User: What surface of the target does this minibinder cover? The target is Hcp, the type VI secretion system tube protein, from a Candidatus Rokubacteria bacterium.

Target sequence: MAESIWIKVDGCKGEATDSKHTDEIDVDTWHWGLAAPIDPAGTGLSAGETTASALTVSKTFDMASPNLILFCASQKPLGKVVLTQRKRGDSPIENVKITMENAVVASVQDSGSGDGVPVTESVAFAFTGVSIEYTPQKDDGTAGAAVTAGWDFAKNQKK

Starting binder, 63 residues: SDRELVRLMARLVRTSSPEVQREIVRELNEMGYSNRQVRRMRRFFGRFYRSRPQFREILRGFE

Here is the predicted structure of the unmutated complex.
Amino acid sequence: MAESIWIKVDGCKGEATDSKHTDEIDVDTWHWGLAAPIDPAGTGLSAGETTASALTVSKTFDMASPNLILFCASQKPLGKVVLTQRKRGDSPIENVKITMENAVVASVQDSGSGDGVPVTESVAFAFTGVSIEYTPQKDDGTAGAAVTAGWDFAKNQKK
Amino acid sequence: SDRELVRLMARLVRTSSPEVQREIVRELNEMGYSNRQVRRMRRFFGRFYRSRPQFREILRGFE
Repeated sequence: MAESIWIKVDGCKGEATDSKHTDEIDVDTWHWGLAAPIDPAGTGLSAGETTASALTVSKTFDMASPNLILFCASQKPLGKVVLTQRKRGDSPIENVKITMENAVVASVQDSGSGDGVPVTESVAFAFTGVSIEYTPQKDDGTAGAAVTAGWDFAKNQKK
Repeated sequence: SDRELVRLMARLVRTSSPEVQREIVRELNEMGYSNRQVRRMRRFFGRFYRSRPQFREILRGFE
């Protein structure tokens, strides 16, 4: 496995055993996008119209799944949800950290064949703010300087 | 607490007793869930409970 990914949701215990991410939720993949609407009559982007997709993770069914289903059904405000990605290697670093603010579970979609194959699920998180921290790994394997960026969708402005 | 939410919901979908169901709904209301939220949670949670053996297995860890 080339990378390890975890997502932390307060009040929602997962099965991760990593010493830095104990009881977080193991994640297989994540997907997130940001789109700026294009005015068909215009020629540019408008900062007042920037939208974001929900951040979607794929995971295997685990002890977090009942809570995630109930959080979605109740539309529970989650506050902060944090995704962390760590590269595999001799000197692994946590190179991606995505912090979602004022988050809710927007959807939970489960998939399984019913023949004993583990259930997989796709969980989407909607939020009003996001912060992304990227830490490059230098040629000697050590962490370089982190770069951060963020956006507040409720105020439609850079954080 | 949110840790007890799963336990209460598991009991709610397993019991056939209307009296026990009403008591559990009251407990969920006391935790701050409206009747509409409880109906949605019951519907979604119950569907997974009935259709997914792996979901039922996970729930035994919350007993």

Reply: It covers a largely hydrophobic patch formed by the target helix carrying Pro66, Ile69, Leu70, Ala73 and Ser74, together with nearby Phe61. Target Asp110 and the loop around Val119 lie at the edge. The binder meets this surface mainly through helices 1, 3 and 4. All structures and binding effects here are computed, not measured. Each design is compared with the template, meaning the best binder so far.

User: Is binding predicted to be tighter or looser after Phe55Trp?

Reply: Much looser, so the template stays. Phe55, on binder helix 4, rests against target Phe61, Pro66 and Ile69. With tryptophan there, the binder cannot be placed reliably on the target. The larger ring is probably too bulky for that hydrophobic niche.

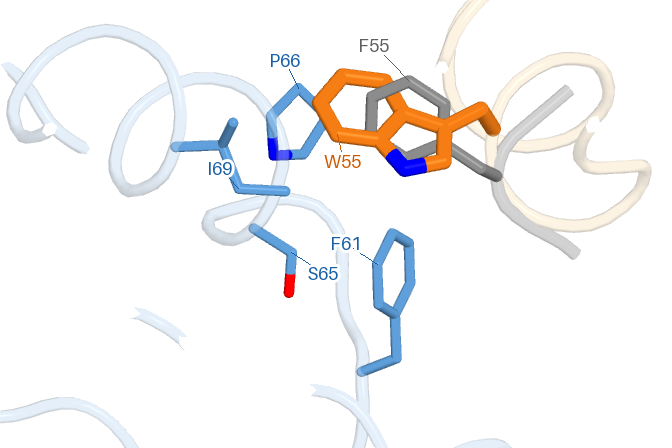
Phe55Trp, with the old side chain in gray, the new one in orange, and target Phe61, Ser65, Pro66 and Ile69 in blue. The close-ups each come from a single predicted structure, whose polar contacts are dashed; the text counts only contacts that most of the models share.

User: Does Phe45Ile make this binder stickier to the target?

Reply: No, it is predicted to be far less sticky and is dropped. Phe45, on binder helix 3, lies against target Pro66 and Leu70, and the isoleucine design has no dependable bound structure. Hydrophobicity alone seems insufficient, and branching next to the backbone may fit this helical position poorly.

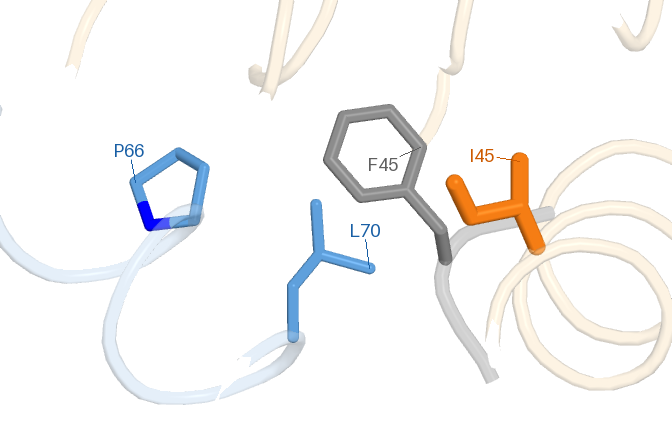
Phe45Ile beside target Pro66 and Leu70.

User: What happens to binding in the Ser51Arg/Phe62Tyr design?

Reply: It is predicted to go up, and this becomes the template. On binder helix 4, Phe62 only grazes target Met63, Pro66 and Asn67, whereas tyrosine hydrogen-bonds to the Met63 backbone and to Asn67. Position 51, on helix 3, has no lasting contact before or after. The added hydroxyl is a plausible explanation, though the substitutions are not tested separately.

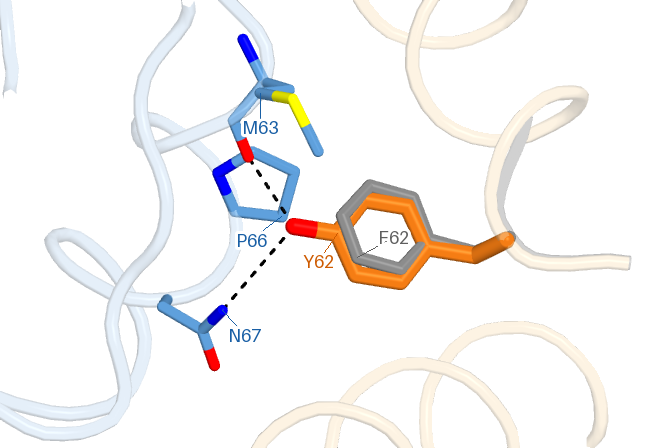
Phe62Tyr with target Met63, Pro66 and Asn67.

User: I'm deciding whether to order Arg14Gln. Should it bind better or worse than the template?

Reply: Neither; predicted binding is about the same, and Arg14 stays. Neither side chain at this helix 1 position engages the target, which probably explains why removing the charge matters little.

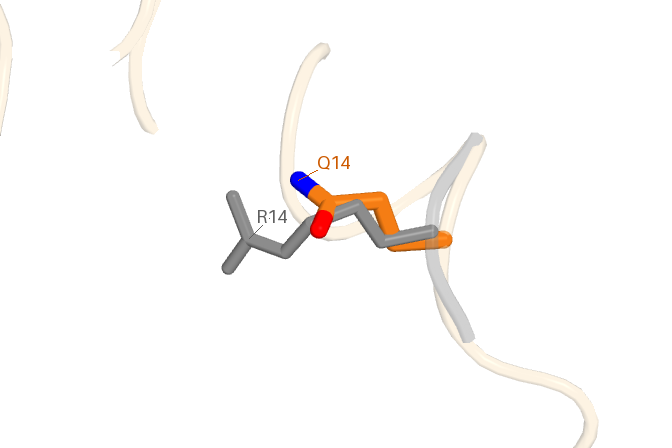
Arg14Gln, with no target residue close enough to draw.

User: Does Asp2Glu/Leu5Ala/Met41Arg/Arg52Gly retain, exceed or fall short of the template's binding?

Reply: It falls far short in the prediction, with no credible complex. In the template, binder Asp2 forms a salt bridge with target Lys76, and loop residue Arg52 touches target Phe61. Binder Leu5 on helix 1 and Met41 on helix 3 both cover target Leu70. Shrinking one and charging the other could spoil that hydrophobic cover, but no single substitution can be blamed.

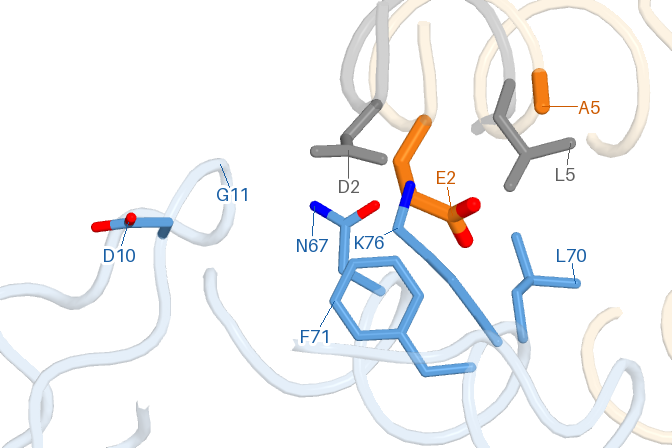
Asp2Glu/Leu5Ala laid onto the earlier design's pose, near target Gly11, Leu70, Phe71 and Lys76.

User: Is Gln37Ser/Phe48Tyr/Ile58Lys/Tyr62Trp expected to keep, gain or lose binding?

Reply: It is expected to lose a great deal, and its placement is uncertain. In the template, binder Gln37 and Tyr62 hydrogen-bond to the backbones of target Ser74 and Met63 respectively, while binder Phe48 and Ile58 press against target Phe61. Serine may be too short, tryptophan lacks the hydroxyl, and lysine brings charge to a nonpolar contact. Any of these could contribute.

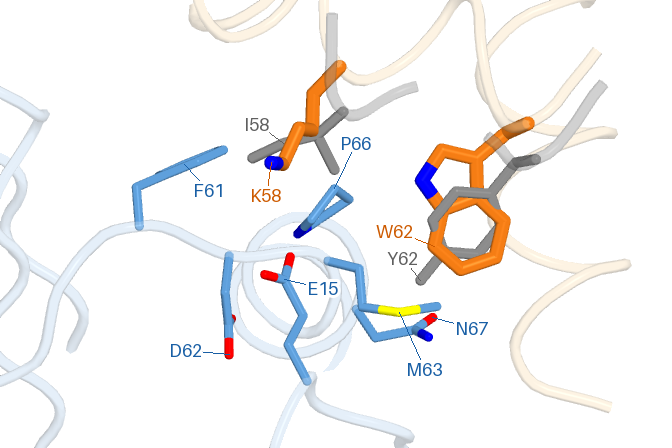
Ile58Lys/Tyr62Trp near target Phe61, Asp62, Met63, Pro66 and Asn67.

User: Tighter or looser binding after Pro18Arg/Phe45Leu?

Reply: Much looser, by prediction, so neither is kept. Binder Pro18, on helix 2, makes no regular contact, while Phe45 touches target Leu70. No trustworthy complex emerges for the pair, and the contacts do not reveal which substitution is responsible.

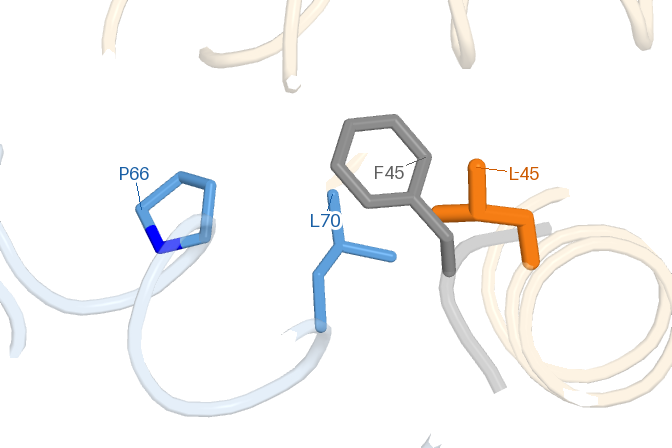
Phe45Leu beside target Pro66 and Leu70.

User: Does Arg40Thr/Phe45Leu make the binder stickier?

Reply: No, it is modelled as less sticky, and the template stands. Binder Leu45 still meets target Leu70. Also on helix 3, Thr40 still touches target Ala73 but lacks arginine's hydrogen bond to its backbone, and binder Gln37 no longer nestles against target Ser74. Those losses may outweigh new contacts from binder Val6 to target Leu70 and binder Phe55 to target Ser65.

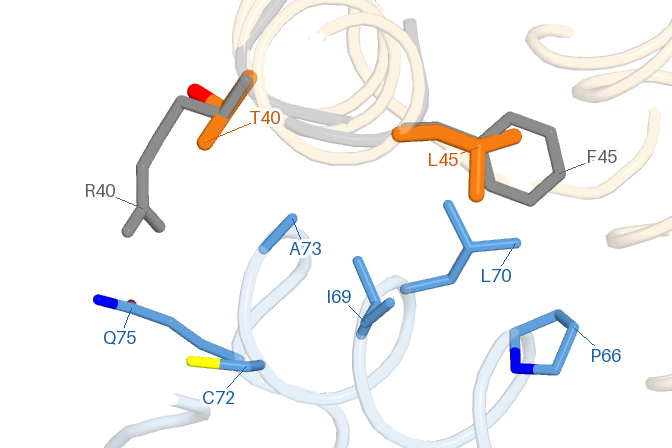
Arg40Thr/Phe45Leu with target Pro66, Ile69, Leu70 and Ala73.

User: What happens to binding with Phe44Lys/Phe48Ala/Phe55Val/Ile58Met?

Reply: It is predicted to drop sharply, leaving no clear binding arrangement. In the template, binder Phe44 touches target Ala73, while Phe48, Phe55 and Ile58 cluster around target Phe61. Trading the rings at 48 and 55 for small side chains probably hollows out that cluster, though the individual effects cannot be separated.

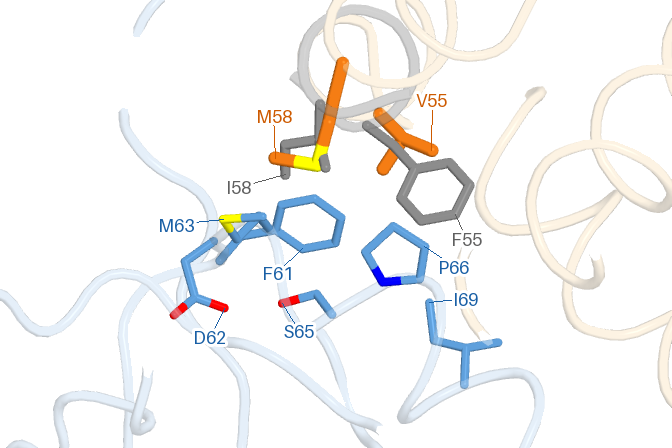
Phe55Val/Ile58Met near target Phe61, Asp62, Pro66 and Ile69.

User: If I order Phe44Val/Phe45Thr/Phe55Tyr/Leu59Ile, should I expect better or worse binding than the template?

Reply: Far worse, according to the prediction. Binder Thr45 only brushes target Leu70, which phenylalanine covers. However, binder Val44 reaches target Ile69 as well as Ala73, and binder Tyr55 and Ile59 keep their predecessors' partners. A small polar residue at 45 and a hydroxyl at 55 may suit the nonpolar surface poorly, but the contacts only partly explain so large a drop.

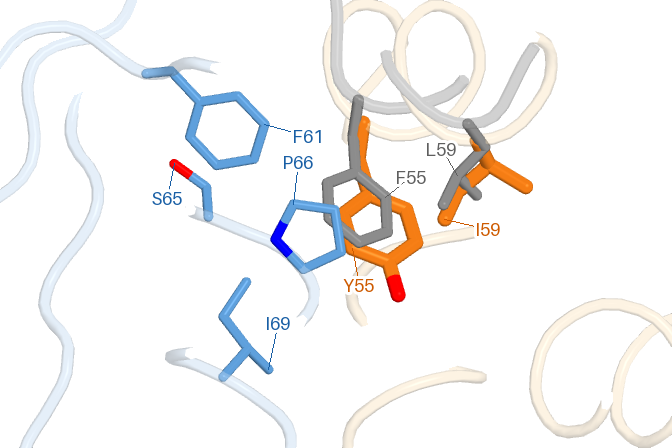
Phe55Tyr/Leu59Ile with target Phe61, Ser65, Pro66 and Ile69.

User: Does Phe45Tyr retain, exceed or fall short of the template's binding?

Reply: Its computed binding falls short, so Phe45 stays. Tyrosine keeps the contact with target Leu70, touches Pro66 and Ile69, and hydrogen-bonds to the Pro66 backbone. Binder Phe44 also gains target Ile69, while binder Gln54 loses its packing against target Val119. Perhaps the new bond does not repay the cost of stripping water from the hydroxyl.

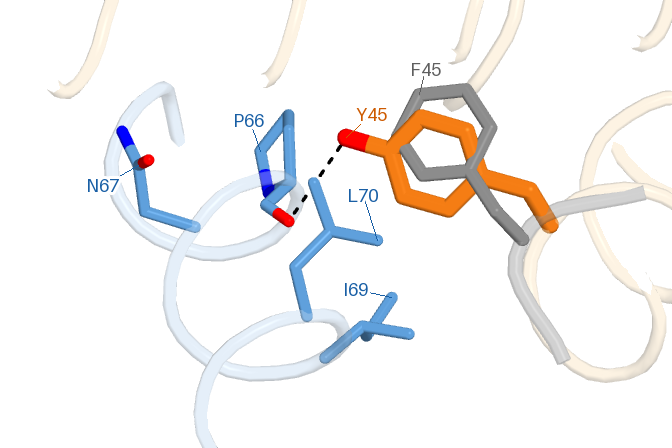
Phe45Tyr among target Pro66, Asn67, Ile69 and Leu70.

User: Should Val6Leu/Phe55Thr keep, gain or lose binding?

Reply: It is expected to lose heavily, with no convincing fit to the target. Val6, on binder helix 1, sits against target Pro66 and Asn67, where leucine might be crowded. Threonine at 55 is probably too small and polar to replace a ring spanning target Phe61, Pro66 and Ile69. Either or both could matter.

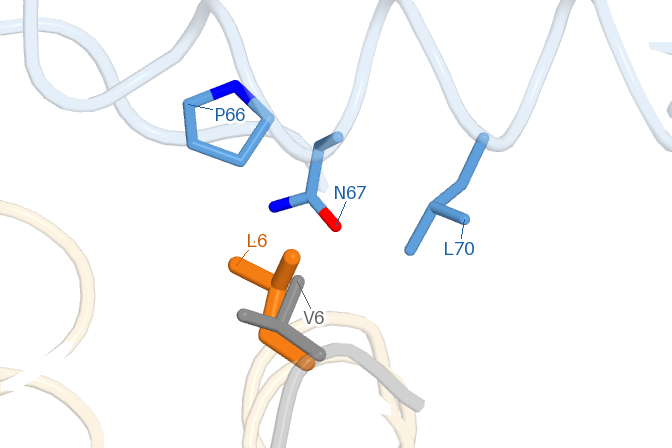
Val6Leu beside target Pro66, Asn67 and Leu70.

User: Tighter or looser after Phe44Glu?

Reply: Tighter in the prediction, making this the new template. Glutamate on binder helix 3 touches target Ala73 just as phenylalanine does, so the ring appears dispensable. The gains come elsewhere: binder Arg51 forms a salt bridge with target Asp110, and binder Gln54 meets target Pro118. The benefit may be indirect, through a small adjustment in how the binder sits.

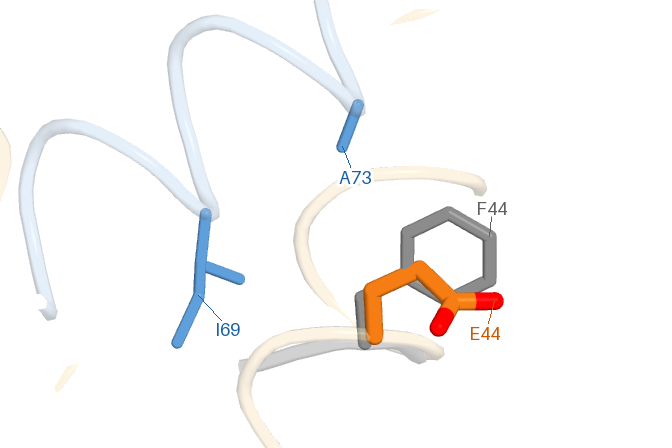
Phe44Glu near target Ile69 and Ala73.

User: Is the binder stickier with Arg40Ala/Phe48Asn/Phe55Leu/Leu59Ile?

Reply: No, it is predicted to be far less sticky. Binder Ala40 loses hold of target Ala73, and Asn48 keeps target Ile69 but gives up Phe61 and Asp110. Binder Leu55 trades target Pro66 for Phe61, while Ile59 stays on Pro66. The salt bridge from binder Arg51 also disappears. Together, the shorter side chains seem to leave helix 3 poorly anchored.

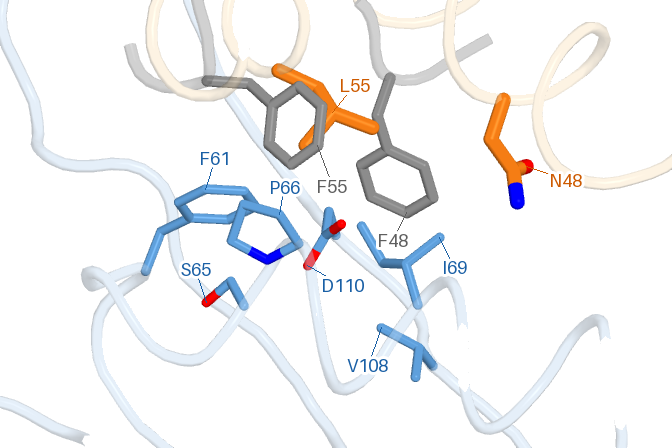
Phe48Asn/Phe55Leu with target Phe61, Pro66, Ile69, Val108 and Asp110.

User: What happens to binding in Leu5Phe/Arg36Glu/Phe45Leu/Arg52Trp?

Reply: It is predicted to rise, and all four substitutions enter the template. In the binder's loop, Arg52 touches target Phe61 and forms a salt bridge with Asp110. Tryptophan instead spreads across target Phe61, Asp110, Ser111, Gly112 and Val119 and hydrogen-bonds to Asp110, as suits a broad ring with an NH donor. Binder Phe5 and Leu45 preserve the existing contacts, and position 36 stays off the interface. Binder Phe48 gains target Val108, while binder Asp2 loses target Phe71 and Lys76. Trp52 is an attractive explanation, but its effect is not isolated.

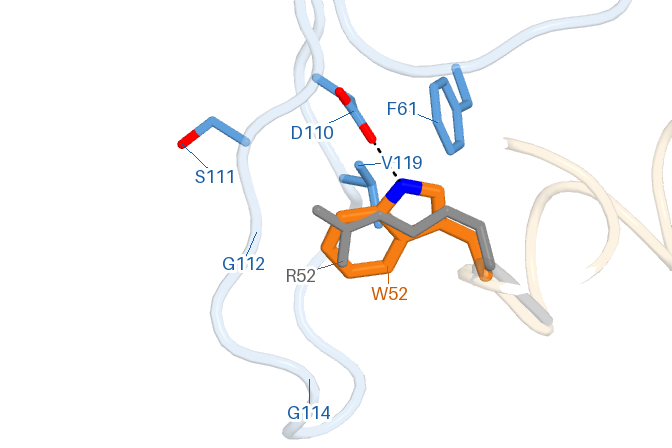
Arg52Trp with target Phe61, Asp110, Ser111, Gly112, Gly114 and Val119.

User: I'm considering ordering Gln37Ala/Leu45Phe/Gln54Ile/Ile58Pro. Better or worse than the template?

Reply: Much worse; predicted binding drops and the complex is left unresolved. Binder Gln37 hydrogen-bonds to the target backbone at Ser74, and Gln54 does so at Val117 and Val119. Alanine and isoleucine side chains cannot form such bonds, and proline at 58 may distort helix 4. Returning to Phe45 has no separately visible effect amid these changes.

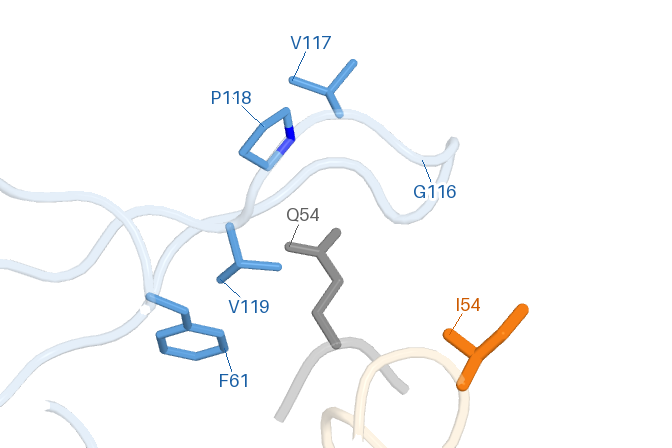
Gln54Ile laid onto the earlier design's pose, near target Phe61, Val117, Pro118 and Val119.

User: Does Phe5Tyr/Leu45Val/Phe48Tyr/Ile58Leu retain, exceed or fall short of the template's binding?

Reply: It is computed to fall far short, despite new hydrogen bonds from binder Tyr5 to target Asn67 and binder Tyr48 to target Asp110. Binder Arg47 and Arg51 lose their salt bridges to Asp110, possibly displaced by the new hydroxyl. Binder Val45 and Val6 also lose target Pro66, while Leu58 keeps the same partners. The added bonds apparently fail to compensate.

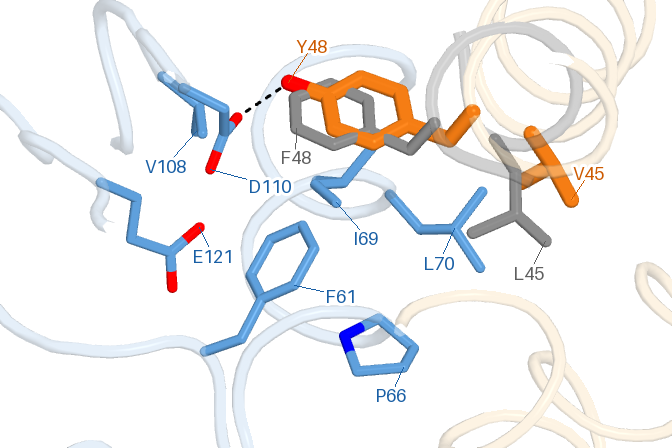
Leu45Val/Phe48Tyr near target Phe61, Pro66, Ile69, Leu70 and Asp110.

User: Is Asp2Phe/Phe5Leu/Arg40Tyr/Gln54Arg expected to keep, gain or lose binding?

Reply: A large loss is expected, with no well-defined complex. In the template, binder Asp2 and Phe5 touch target Gly11 and Leu70 respectively, while Arg40 and Gln54 hydrogen-bond to the target backbone. Replacements of different shape and reach may miss those bonds, though the cause remains uncertain.

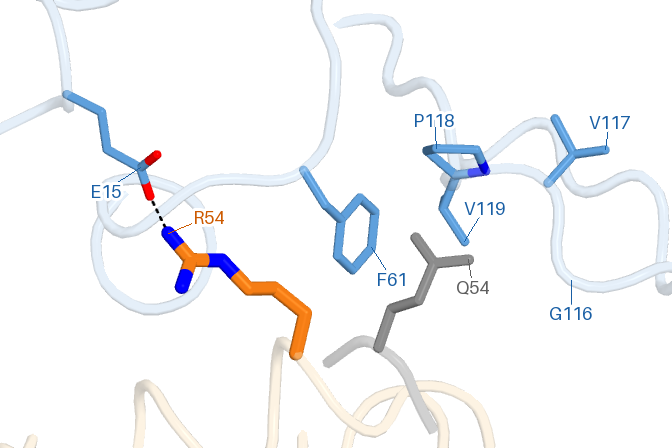
Gln54Arg near target Glu15, Phe61, Val117, Pro118 and Val119.

User: Which design is best overall, and what does this target want from a binder?

Reply: The best carries Leu5Phe/Arg36Glu/Phe44Glu/Phe45Leu/Ser51Arg/Arg52Trp/Phe62Tyr. It is predicted to bind far better than the start, with a confidently modelled interface.

Final sequence: SDREFVRLMARLVRTSSPEVQREIVRELNEMGYSNEQVRRMRRELGRFYRRWPQFREILRGYE

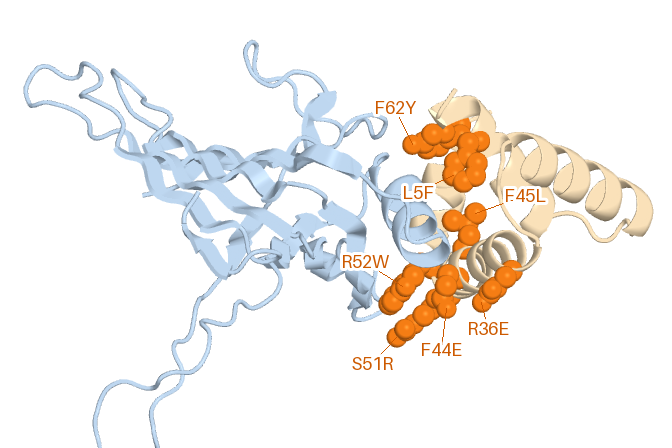
The whole final complex, with the target pale blue, the binder pale orange, and side chains that differ from the start as orange spheres.

The predictions favor a closely fitted hydrophobic center. Binder Phe48, Phe55, Ile58 and Leu59 cover the patch formed by target Phe61, Pro66 and Ile69, while binder Phe5, Met9, Met41 and Leu45 surround target Leu70. Position 45 suits phenylalanine or, in some combinations, leucine, which appears in losing designs as well as the best.

Around that center, they favor hydrogen bonds to the target backbone from binder Gln37, Arg40, Gln54 and Tyr62, with Arg47, Arg51 and a broad Trp52 engaging target Asp110. Glutamate is preferred to phenylalanine at 44, the only gain traced to a single substitution.

They argue against tryptophan at 55 and isoleucine or tyrosine at 45. With less certainty, since the substitutions come in groups, they also disfavor shrinking or hydroxylating the rings at 48 and 55, putting charge or proline in the center, and removing the backbone hydrogen bonds. An extra hydrogen bond does not by itself ensure better predicted binding.